Substitutions in a nanobody against a Rap1a immunity protein

The target was a bacterial Rap1a immunity protein domain-containing protein: MKRILAAVVIIMACASNSGAEETFKTVSLSSYLESRDNGGASFELIKSFVNGVADGYSWANIDTEGTWGKQFFCPPEHLAVSRDDYLDILDEYIKRNKGWLADDTPIQPIMIKSLIDEFPCKR

The starting nanobody, numbered sequentially like the target, was: DVQLQESGGGLVQAGGSLRLSCAASGSSLSIYLVGWWRQAPGKEREFVARILTRDYITLADSVKGRFTISIDSAENTLALQMNRLKPEDTAVYYCFASGRGPYWGQGTQVTVSS

Modelled complex:
């Protein structure tokens, strides 16, 4: 009982205070590229984060289209976009903008720009 | 493709202010990484300010606290508000957009006299 209560307090303090917030803020362009070059478990974690970001944008895109009639990006109606496709889209955008993206840029705004660039909406 | 045209340059006394504007046509600025660069005579072109999204902005250390960058989506213009200008800010200022390729404006001269 005493050991379990101490572990719960420690876990809650750690979860609420440092790791989750810093992870969302500090996955930078340079961190992404370094982890991609190194591979392994650290890249699997960052890859999961990046895919979660892309999936969140994709669901938001569906909801805003249904609710407001507006999309951030316009993928072809019948195209299934996989987790690897999101990473390829991101990587190609980074490659095309080499030298113009700051190393400390968060990956989240880079991802939405890459989706918009890959799937522009017709006007 | 996007075409960029700068305006608002000119001669100003040290300590003064100028507002540069960059009008975009052919595409919305909102789909690009956009910003300002400058080049003084005999020097390399240097980064001034960039905006990745409307709310994510990076400024060069030399201009931080003095310059502000913004986009007006309704007018499709990129602005650079330059305050507390110094003679060292004298340069040609270039509007820049990047996506599929680099797009540059023609430049506008800013001259700061002492």
């Amino acid at each position: 009982m005493k050991r379990i209560l101490a572990a719960v307090v420690i876990i809650m303090a750690c979860a609420s205070n440092s790791g989750a917030e810093e992870t969302f803020k500090t996955v930078s362009l340079s961190s992404y590229l370094e982890s991609r070059d190194n591979g392994g478990a650290s890249f699997e974690l960052i890859k999961s984060f990046v895919n979660g970001v892309a999936d969140g944008y994709s669901w938001a895109n569906i909801d805003t289209e249904g609710t407001w009639g507006k999309q951030f990006f316009c993928p072809p109606e019948h195209l299934a976009v996989s987790r690897d496709d999101y990473l390829d889209i991101l990587d190609e955008y980074i490659k095309r903008n080499k030298g113009w993206l700051a190393d400390d840029t968060p990956i989240q705004p880079i991802m939405i720009k890459s989706l918009i660039d890959e799937f522009p909406c017709k006007r | 493709d996007v075409q960029l045209q700068e305006s608002g340059g000119g001669l100003v006394q040290a300590g003064g202010s100028l507002r540069l504007s960059c009008a975009a046509s052919g595409s919305s600025l909102s789909i690009y990484l956009v910003g300002w660069w400058r080049q003084a005579p005999g020097k390399e072109r240097e980064f001034v300010a960039r905006i990745l999204t409307r709310d994510y902005i990076t400024l060069a250390d030399s201009v931080k606290g003095r310059f502000t960058i913004s986009i007006d989506s309704a007018e499709n213009t990129l602005a650079l508000q330059m305050n507390r200008l110094k003679p060292e800010d004298t340069a040609v200022y270039y509007c820049f957009a990047s996506g599929r390729g680099p797009y540059w404006g023609q430049g506008t001269q800013v001259t700061v006299s002492s």

All structures and effects described here were computed rather than measured, and may not reflect real binding.

In the model, p.Thr53Ile/p.Arg100Lys appeared to leave the binder better at binding the target. In CDR2, Thr53 had only grazed target Pro109, whereas the more hydrophobic isoleucine packed against it. In CDR3, Lys100 stayed against target Asp117, as the arginine had, and added a salt bridge to target Glu118, despite lying near the positive target Arg96. Either substitution could have supplied the gain, and both were carried forward.

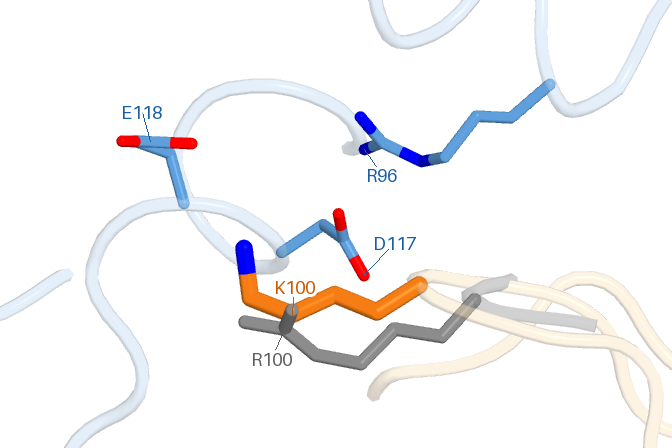
The p.Arg100Lys substitution beside target Arg96, Asp117 and Glu118, with the old side chain in gray, the new one in orange and target residues in blue. The close-ups each come from a single predicted structure, whose polar contacts are dashed; the text follows the consensus of the predictions, so the two can differ.

Binding was next evaluated for p.Thr58Tyr/p.Ser98Asn, which was predicted to hurt it badly. The model could not place this mutant reliably, so there were no new contacts to read. Thr58 in CDR2 had only brushed target Ala102, but Ser98 in CDR3 had hydrogen-bonded to target Asn97 and Trp100. Asparagine may have been too long for that arrangement, although the bulky tyrosine could also have been responsible.

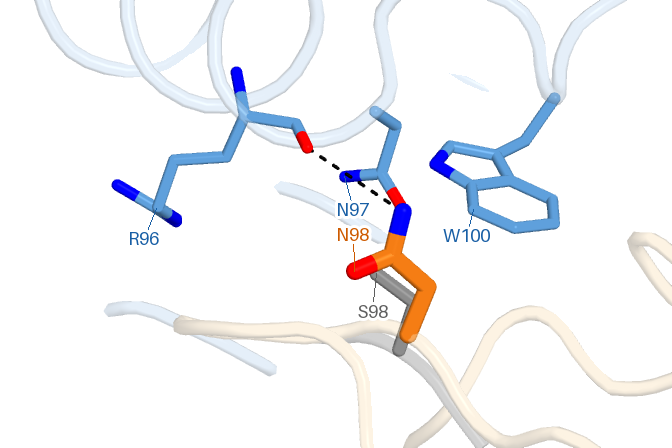
The p.Ser98Asn substitution with target Arg96, Asn97 and Trp100.

If p.Ile53Met/p.Phe96Asp were made, binding would probably be severely compromised, according to the model. No dependable pose emerged. The binder's Ile53 had rested on target Pro109, and its CDR3 residue Phe96 on target Trp100. Methionine at least remained hydrophobic, while aspartate put a charge where an aromatic ring had covered the indole. That made the aspartate the likelier culprit, though it was not tested alone.

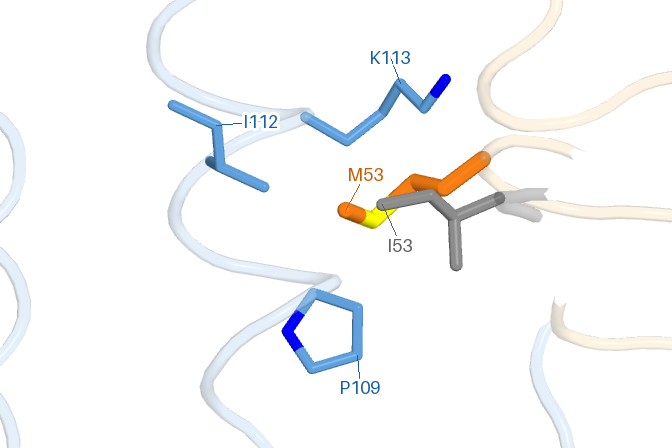
The p.Ile53Met substitution, laid onto the earlier design's pose, with target Pro109, Ile112 and Lys113.

With p.Leu52Phe/p.Tyr56Trp engineered into CDR2, the target was expected to find the binder a far looser partner. Leu52 had nestled among target Leu101, Pro109 and Lys113, with a backbone hydrogen bond to the lysine. Tyr56 had lain over target Thr105 and Pro106 and hydrogen-bonded to the backbone of target Asp104. Both replacements were larger, and the lack of a credible complex suggested that at least one did not fit.

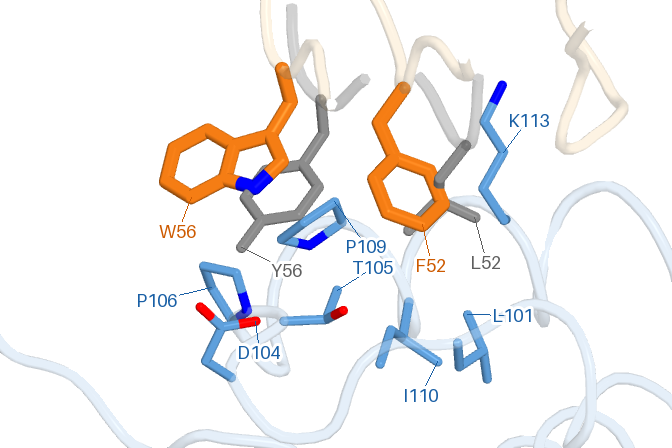
The p.Leu52Phe/p.Tyr56Trp substitutions with target Leu101, Asp104, Thr105, Pro106, Pro109, Ile110 and Lys113.

The p.Thr58Glu mutant was predicted to bind more tightly than the best design so far. Its own contacts did not explain this, since the glutamate traded a glancing touch on target Ala102 for a position near target Asp104, a like charge. Elsewhere, however, the binder's Tyr32 gained a backbone hydrogen bond to target Lys113, and its Leu52 reached target Ile110. The benefit may therefore have come from a small adjustment in how the loops sat. Glu58 was kept.

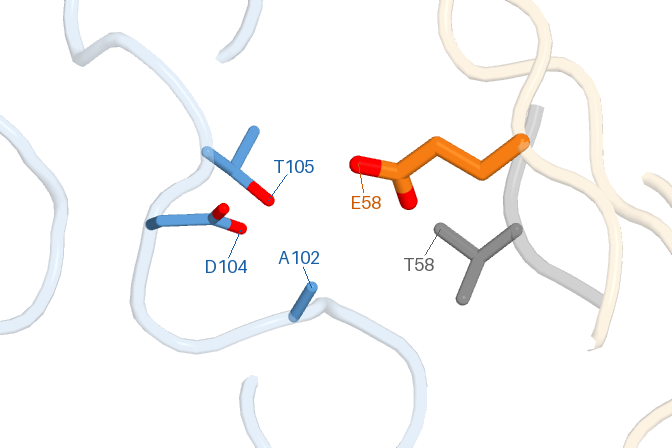
The p.Thr58Glu substitution with target Ala102, Asp104 and Thr105.

The pair p.Tyr32Gly/p.Tyr56Trp rendered the binder much less potent in the prediction, and its position on the target became uncertain. Tyr32 in CDR1 had bonded to target Lys113 through its backbone, which glycine could also do in principle, but the extra flexibility may have unsettled the loop. Tryptophan again replaced the tyrosine lying on target Thr105 and Pro106. Its presence in two poor mutants made it suspect without proving it responsible.

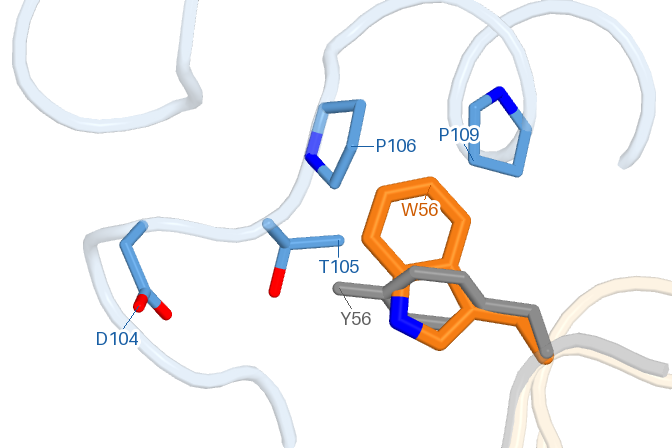
The p.Tyr56Trp substitution, laid onto the earlier design's pose, with target Asp104, Thr105, Pro106 and Pro109.

In the model, p.Arg54Pro seemed to leave the binder no better or worse at binding. Neither residue made lasting contact with the target from this CDR2 position, and the loop apparently tolerated proline's constraint on the backbone. The binder's Arg50 stopped packing against target Trp100, at no evident cost. The substitution was not adopted from this mutant.

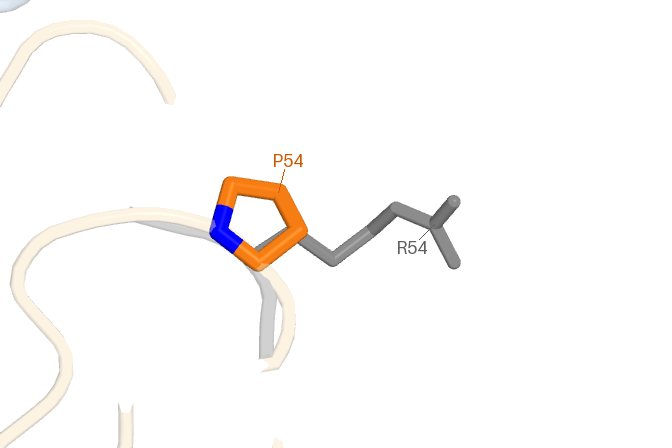
The p.Arg54Pro substitution, with no target residue near enough to be drawn.

When p.Arg50Val/p.Ile53Thr was evaluated, computed binding suffered greatly and no trustworthy pose was found. Arg50 in CDR2 had hydrogen-bonded to the backbone of target Trp100 while lying against that residue and target Leu101. Valine has neither the reach nor the side-chain donors to do this. Threonine at binder position 53 had been compatible with a bound pose in the starting design, so suspicion fell mainly on the loss of the arginine.

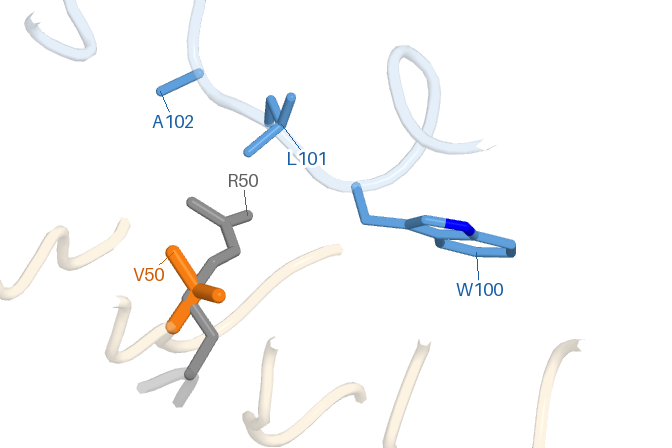
The p.Arg50Val substitution with target Trp100, Leu101 and Ala102.

Were p.Ile31Trp made, the model indicated, binding would probably be compromised. The tryptophan in CDR1 preserved the isoleucine's contact with target Ile116 and extended to target Pro120, and the binder's Ser98 gained packing on target Trp100. Across the interface, though, the binder's Tyr56 came away from target Thr105. The larger ring may have shifted the binder enough to cost more than its added surface returned.

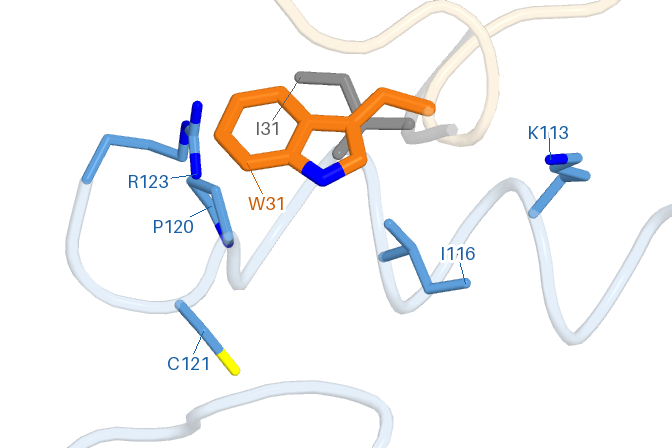
The p.Ile31Trp substitution with target Lys113, Ile116, Pro120, Cys121 and Arg123.

Engineering in p.Leu52Tyr/p.Phe96Ile was predicted to give the target a much looser partner. The binder's Ile96 still touched target Trp100, but CDR2 was rearranged. Tyr52 packed on target Thr105 and Pro109, giving up the leucine's contacts with target Leu101, Ile110 and Lys113, including the backbone hydrogen bond. Binder Leu33 and Arg50 also left target Leu101, and Ile53 left target Pro109. New contacts from binder Leu33 and Ser98 did not compensate. As with phenylalanine earlier, an aromatic ring seemed too large for the leucine's niche, although neither was tested alone.

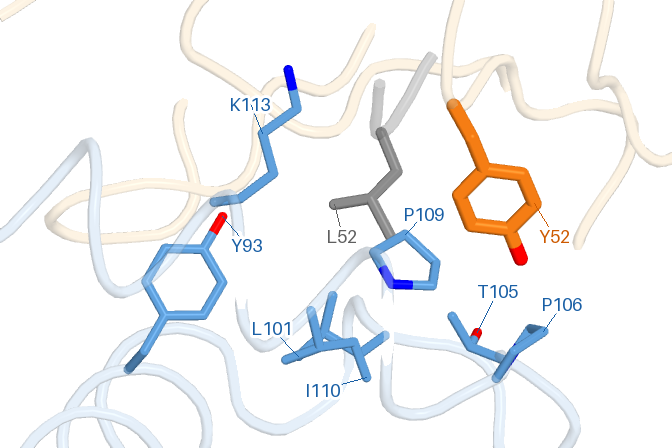
The p.Leu52Tyr substitution with target Tyr93, Leu101, Thr105, Pro106, Pro109, Ile110 and Lys113.

The p.Gly99Ala/p.Lys100Ala mutant was expected to bind far less tightly than the best design so far, and it could not be positioned with any certainty. In CDR3, the backbone of Gly99 had hydrogen-bonded to target Arg96 and Asn97, a close approach that even a methyl group might disturb. The binder's Lys100 had by this stage held target Asp117 through packing, hydrogen bonds and a salt bridge. Alanine could not supply that charge pairing, so both substitutions were plausible causes.

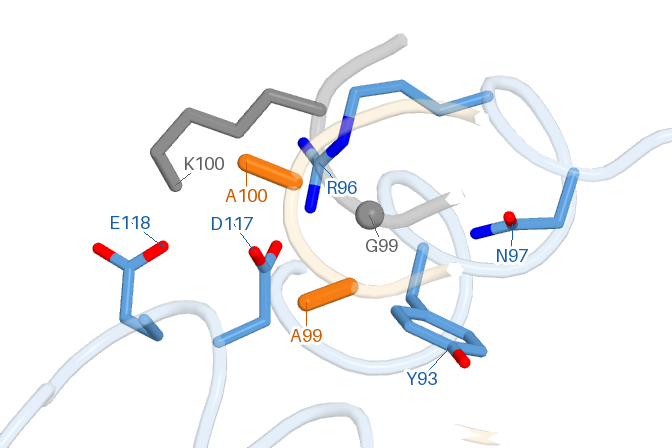
The p.Gly99Ala/p.Lys100Ala substitutions with target Tyr93, Arg96, Asn97, Asp117 and Glu118.

On its own, p.Leu33Asn rendered the modelled binder far less potent, with no convincing bound arrangement. Leu33 in CDR1 had packed against target Trp100 and Leu101. Asparagine is of similar size but polar, and its amide would probably have been poorly satisfied against these hydrophobic side chains. Because nothing else was changed, the loss could be assigned to this position.

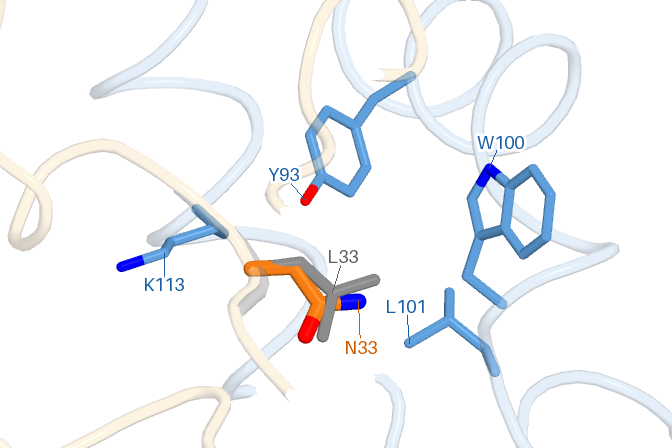
The p.Leu33Asn substitution, laid onto the earlier design's pose, with target Tyr93, Trp100, Leu101 and Lys113.

In the model, p.Pro102Glu appeared to leave the binder worse at binding. The CDR3 proline had packed against target Trp100, and the glutamate kept that contact while adding a hydrogen bond to it. The contacts alone thus did not account for the decline. Possibly the loop missed proline's rigidity, or the new bond did not repay the cost of partly desolvating a carboxylate.

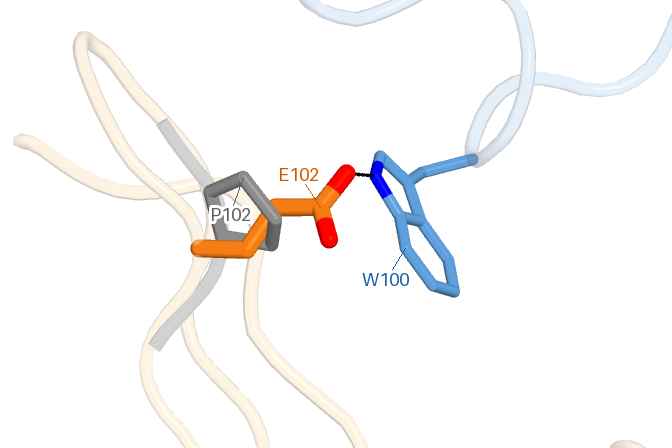
The p.Pro102Glu substitution with target Trp100.

Evaluation of p.Ser98Gln/p.Lys100Trp showed a large loss of predicted binding and yielded no reliable complex. Glutamine lengthened the small binder side chain that had hydrogen-bonded to target Asn97, much as asparagine had. Tryptophan replaced the binder's lysine with a bulky neutral ring unable to form a salt bridge with target Asp117. Crowding and the lost charge may both have contributed.

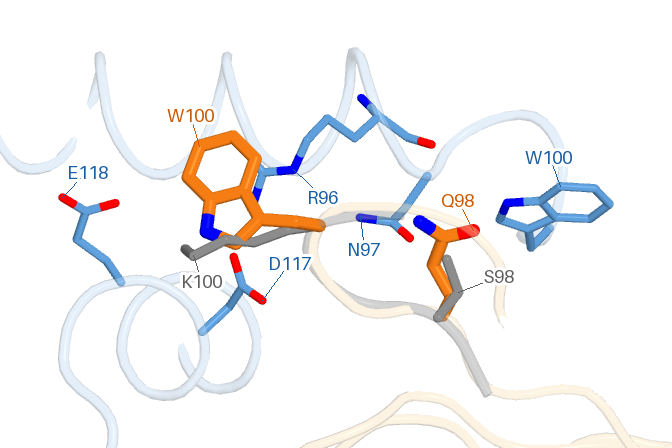
The p.Ser98Gln/p.Lys100Trp substitutions, laid onto the earlier design's pose, with target Arg96, Asn97, Trp100, Asp117 and Glu118.

If p.Leu33Arg were introduced, computed binding would probably be severely compromised. Again the model did not settle on a pose. Arginine brought length and charge to the spot where leucine had covered target Trp100 and Leu101, and the nearby target Lys113 may have added repulsion. Together with the asparagine result, this suggested that the position needed a nonpolar side chain.

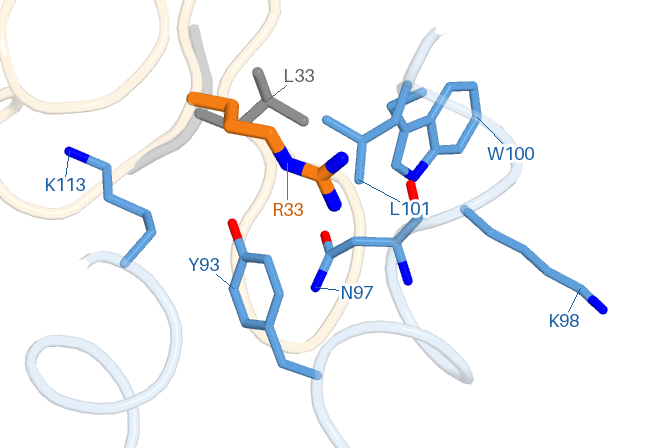
The p.Leu33Arg substitution, laid onto the earlier design's pose, with target Tyr93, Asn97, Lys98, Trp100, Leu101 and Lys113.

With p.Glu58Ser/p.Lys100Arg built in, the binder was predicted to be a looser partner for the target. The restored arginine kept its hydrogen bonds to target Asp117 but lost the lysine's packing and salt bridge there. Ser58 had no persistent target contact, and relieving the like-charge pairing with target Asp104 did not rescue the mutant. Binder Tyr32 also lost its bond to target Lys113, and Arg50 its packing on target Leu101. The result was consistent with the earlier gains from lysine and glutamate, without separating them.

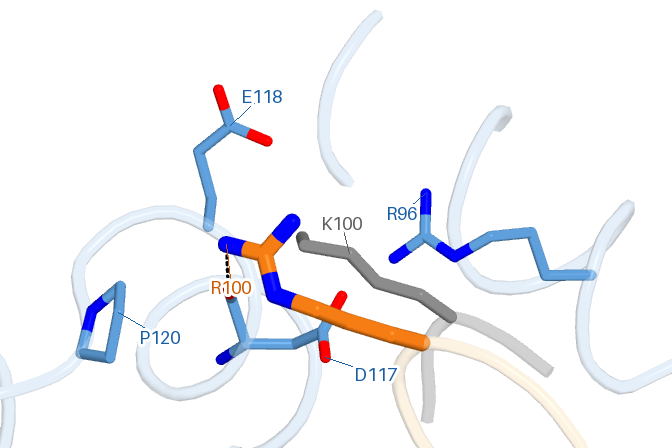
The p.Lys100Arg substitution with target Arg96, Asp117, Glu118 and Pro120.

The p.Arg54Pro/p.Asp55Ser mutant was expected to bind more tightly than the best design so far. Neither CDR2 position held a steady target contact before or after, but the neighboring Tyr56 gained packing on target Pro109, while binder Arg50 again lost its packing on target Trp100. Since proline alone had been neutral, the gain pointed to the serine, by itself or in concert with the proline, perhaps through a change in the shape of the turn. Both substitutions were kept.

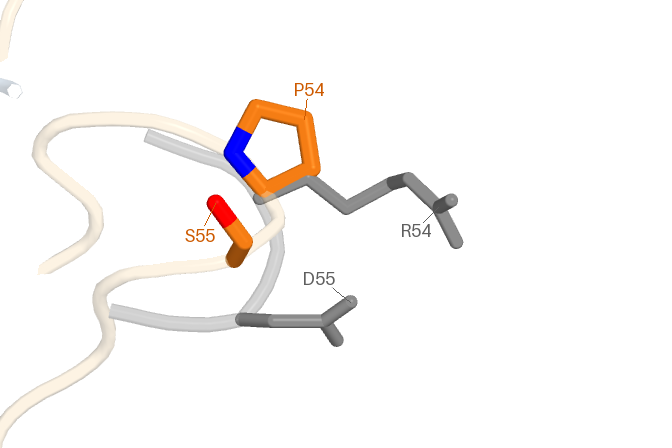
The p.Arg54Pro/p.Asp55Ser substitutions, with no target residue near enough to be drawn.

The best design overall thus carried p.Thr53Ile/p.Arg54Pro/p.Asp55Ser/p.Thr58Glu/p.Arg100Lys. It was predicted to bind far better than the starting nanobody, with a confidently modelled interface.

Its sequence was: DVQLQESGGGLVQAGGSLRLSCAASGSSLSIYLVGWWRQAPGKEREFVARILIPSYIELADSVKGRFTISIDSAENTLALQMNRLKPEDTAVYYCFASGKGPYWGQGTQVTVSS

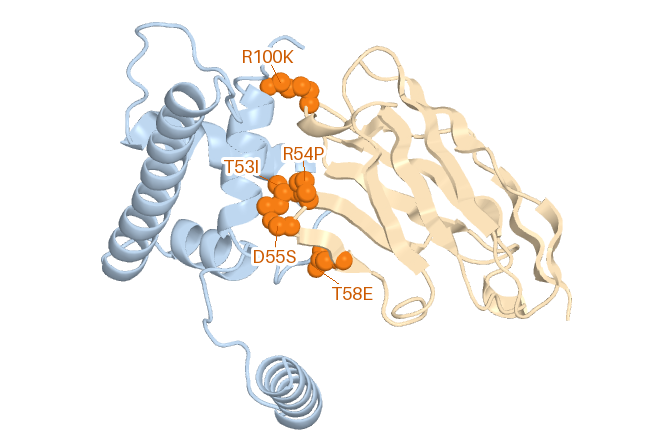
The whole final complex, with the target in pale blue, the binder in pale orange and the side chains that differ from the start as orange spheres.

Taken together, the predictions favored a binder that enclosed target Trp100 in nonpolar side chains, here Leu33, Phe96, Pro102 and the framework residues Trp37 and Trp104, with Arg50 reaching its backbone. Along the target surface from Thr105 to Ile116, they favored aliphatic residues at binder positions 31, 52 and 53 and tyrosine at 56, while the backbones of binder Ser30, Tyr32 and Leu52 bonded to target Lys113. In CDR3, the preferred arrangement was a small Ser98 and Gly99 against target Asn97, followed by a lysine pairing with target Asp117 and Glu118. Glu58 and the Pro54 and Ser55 pair appeared to help indirectly.

The predictions argued most clearly against polar or charged residues at binder position 33, and less sharply against tryptophan at 31 and glutamate at 102. Larger side chains at binder positions 52, 56, 98 and 99, and the loss of Arg50, Phe96 or the positive charge at 100, also looked best avoided, though that evidence came only from paired substitutions.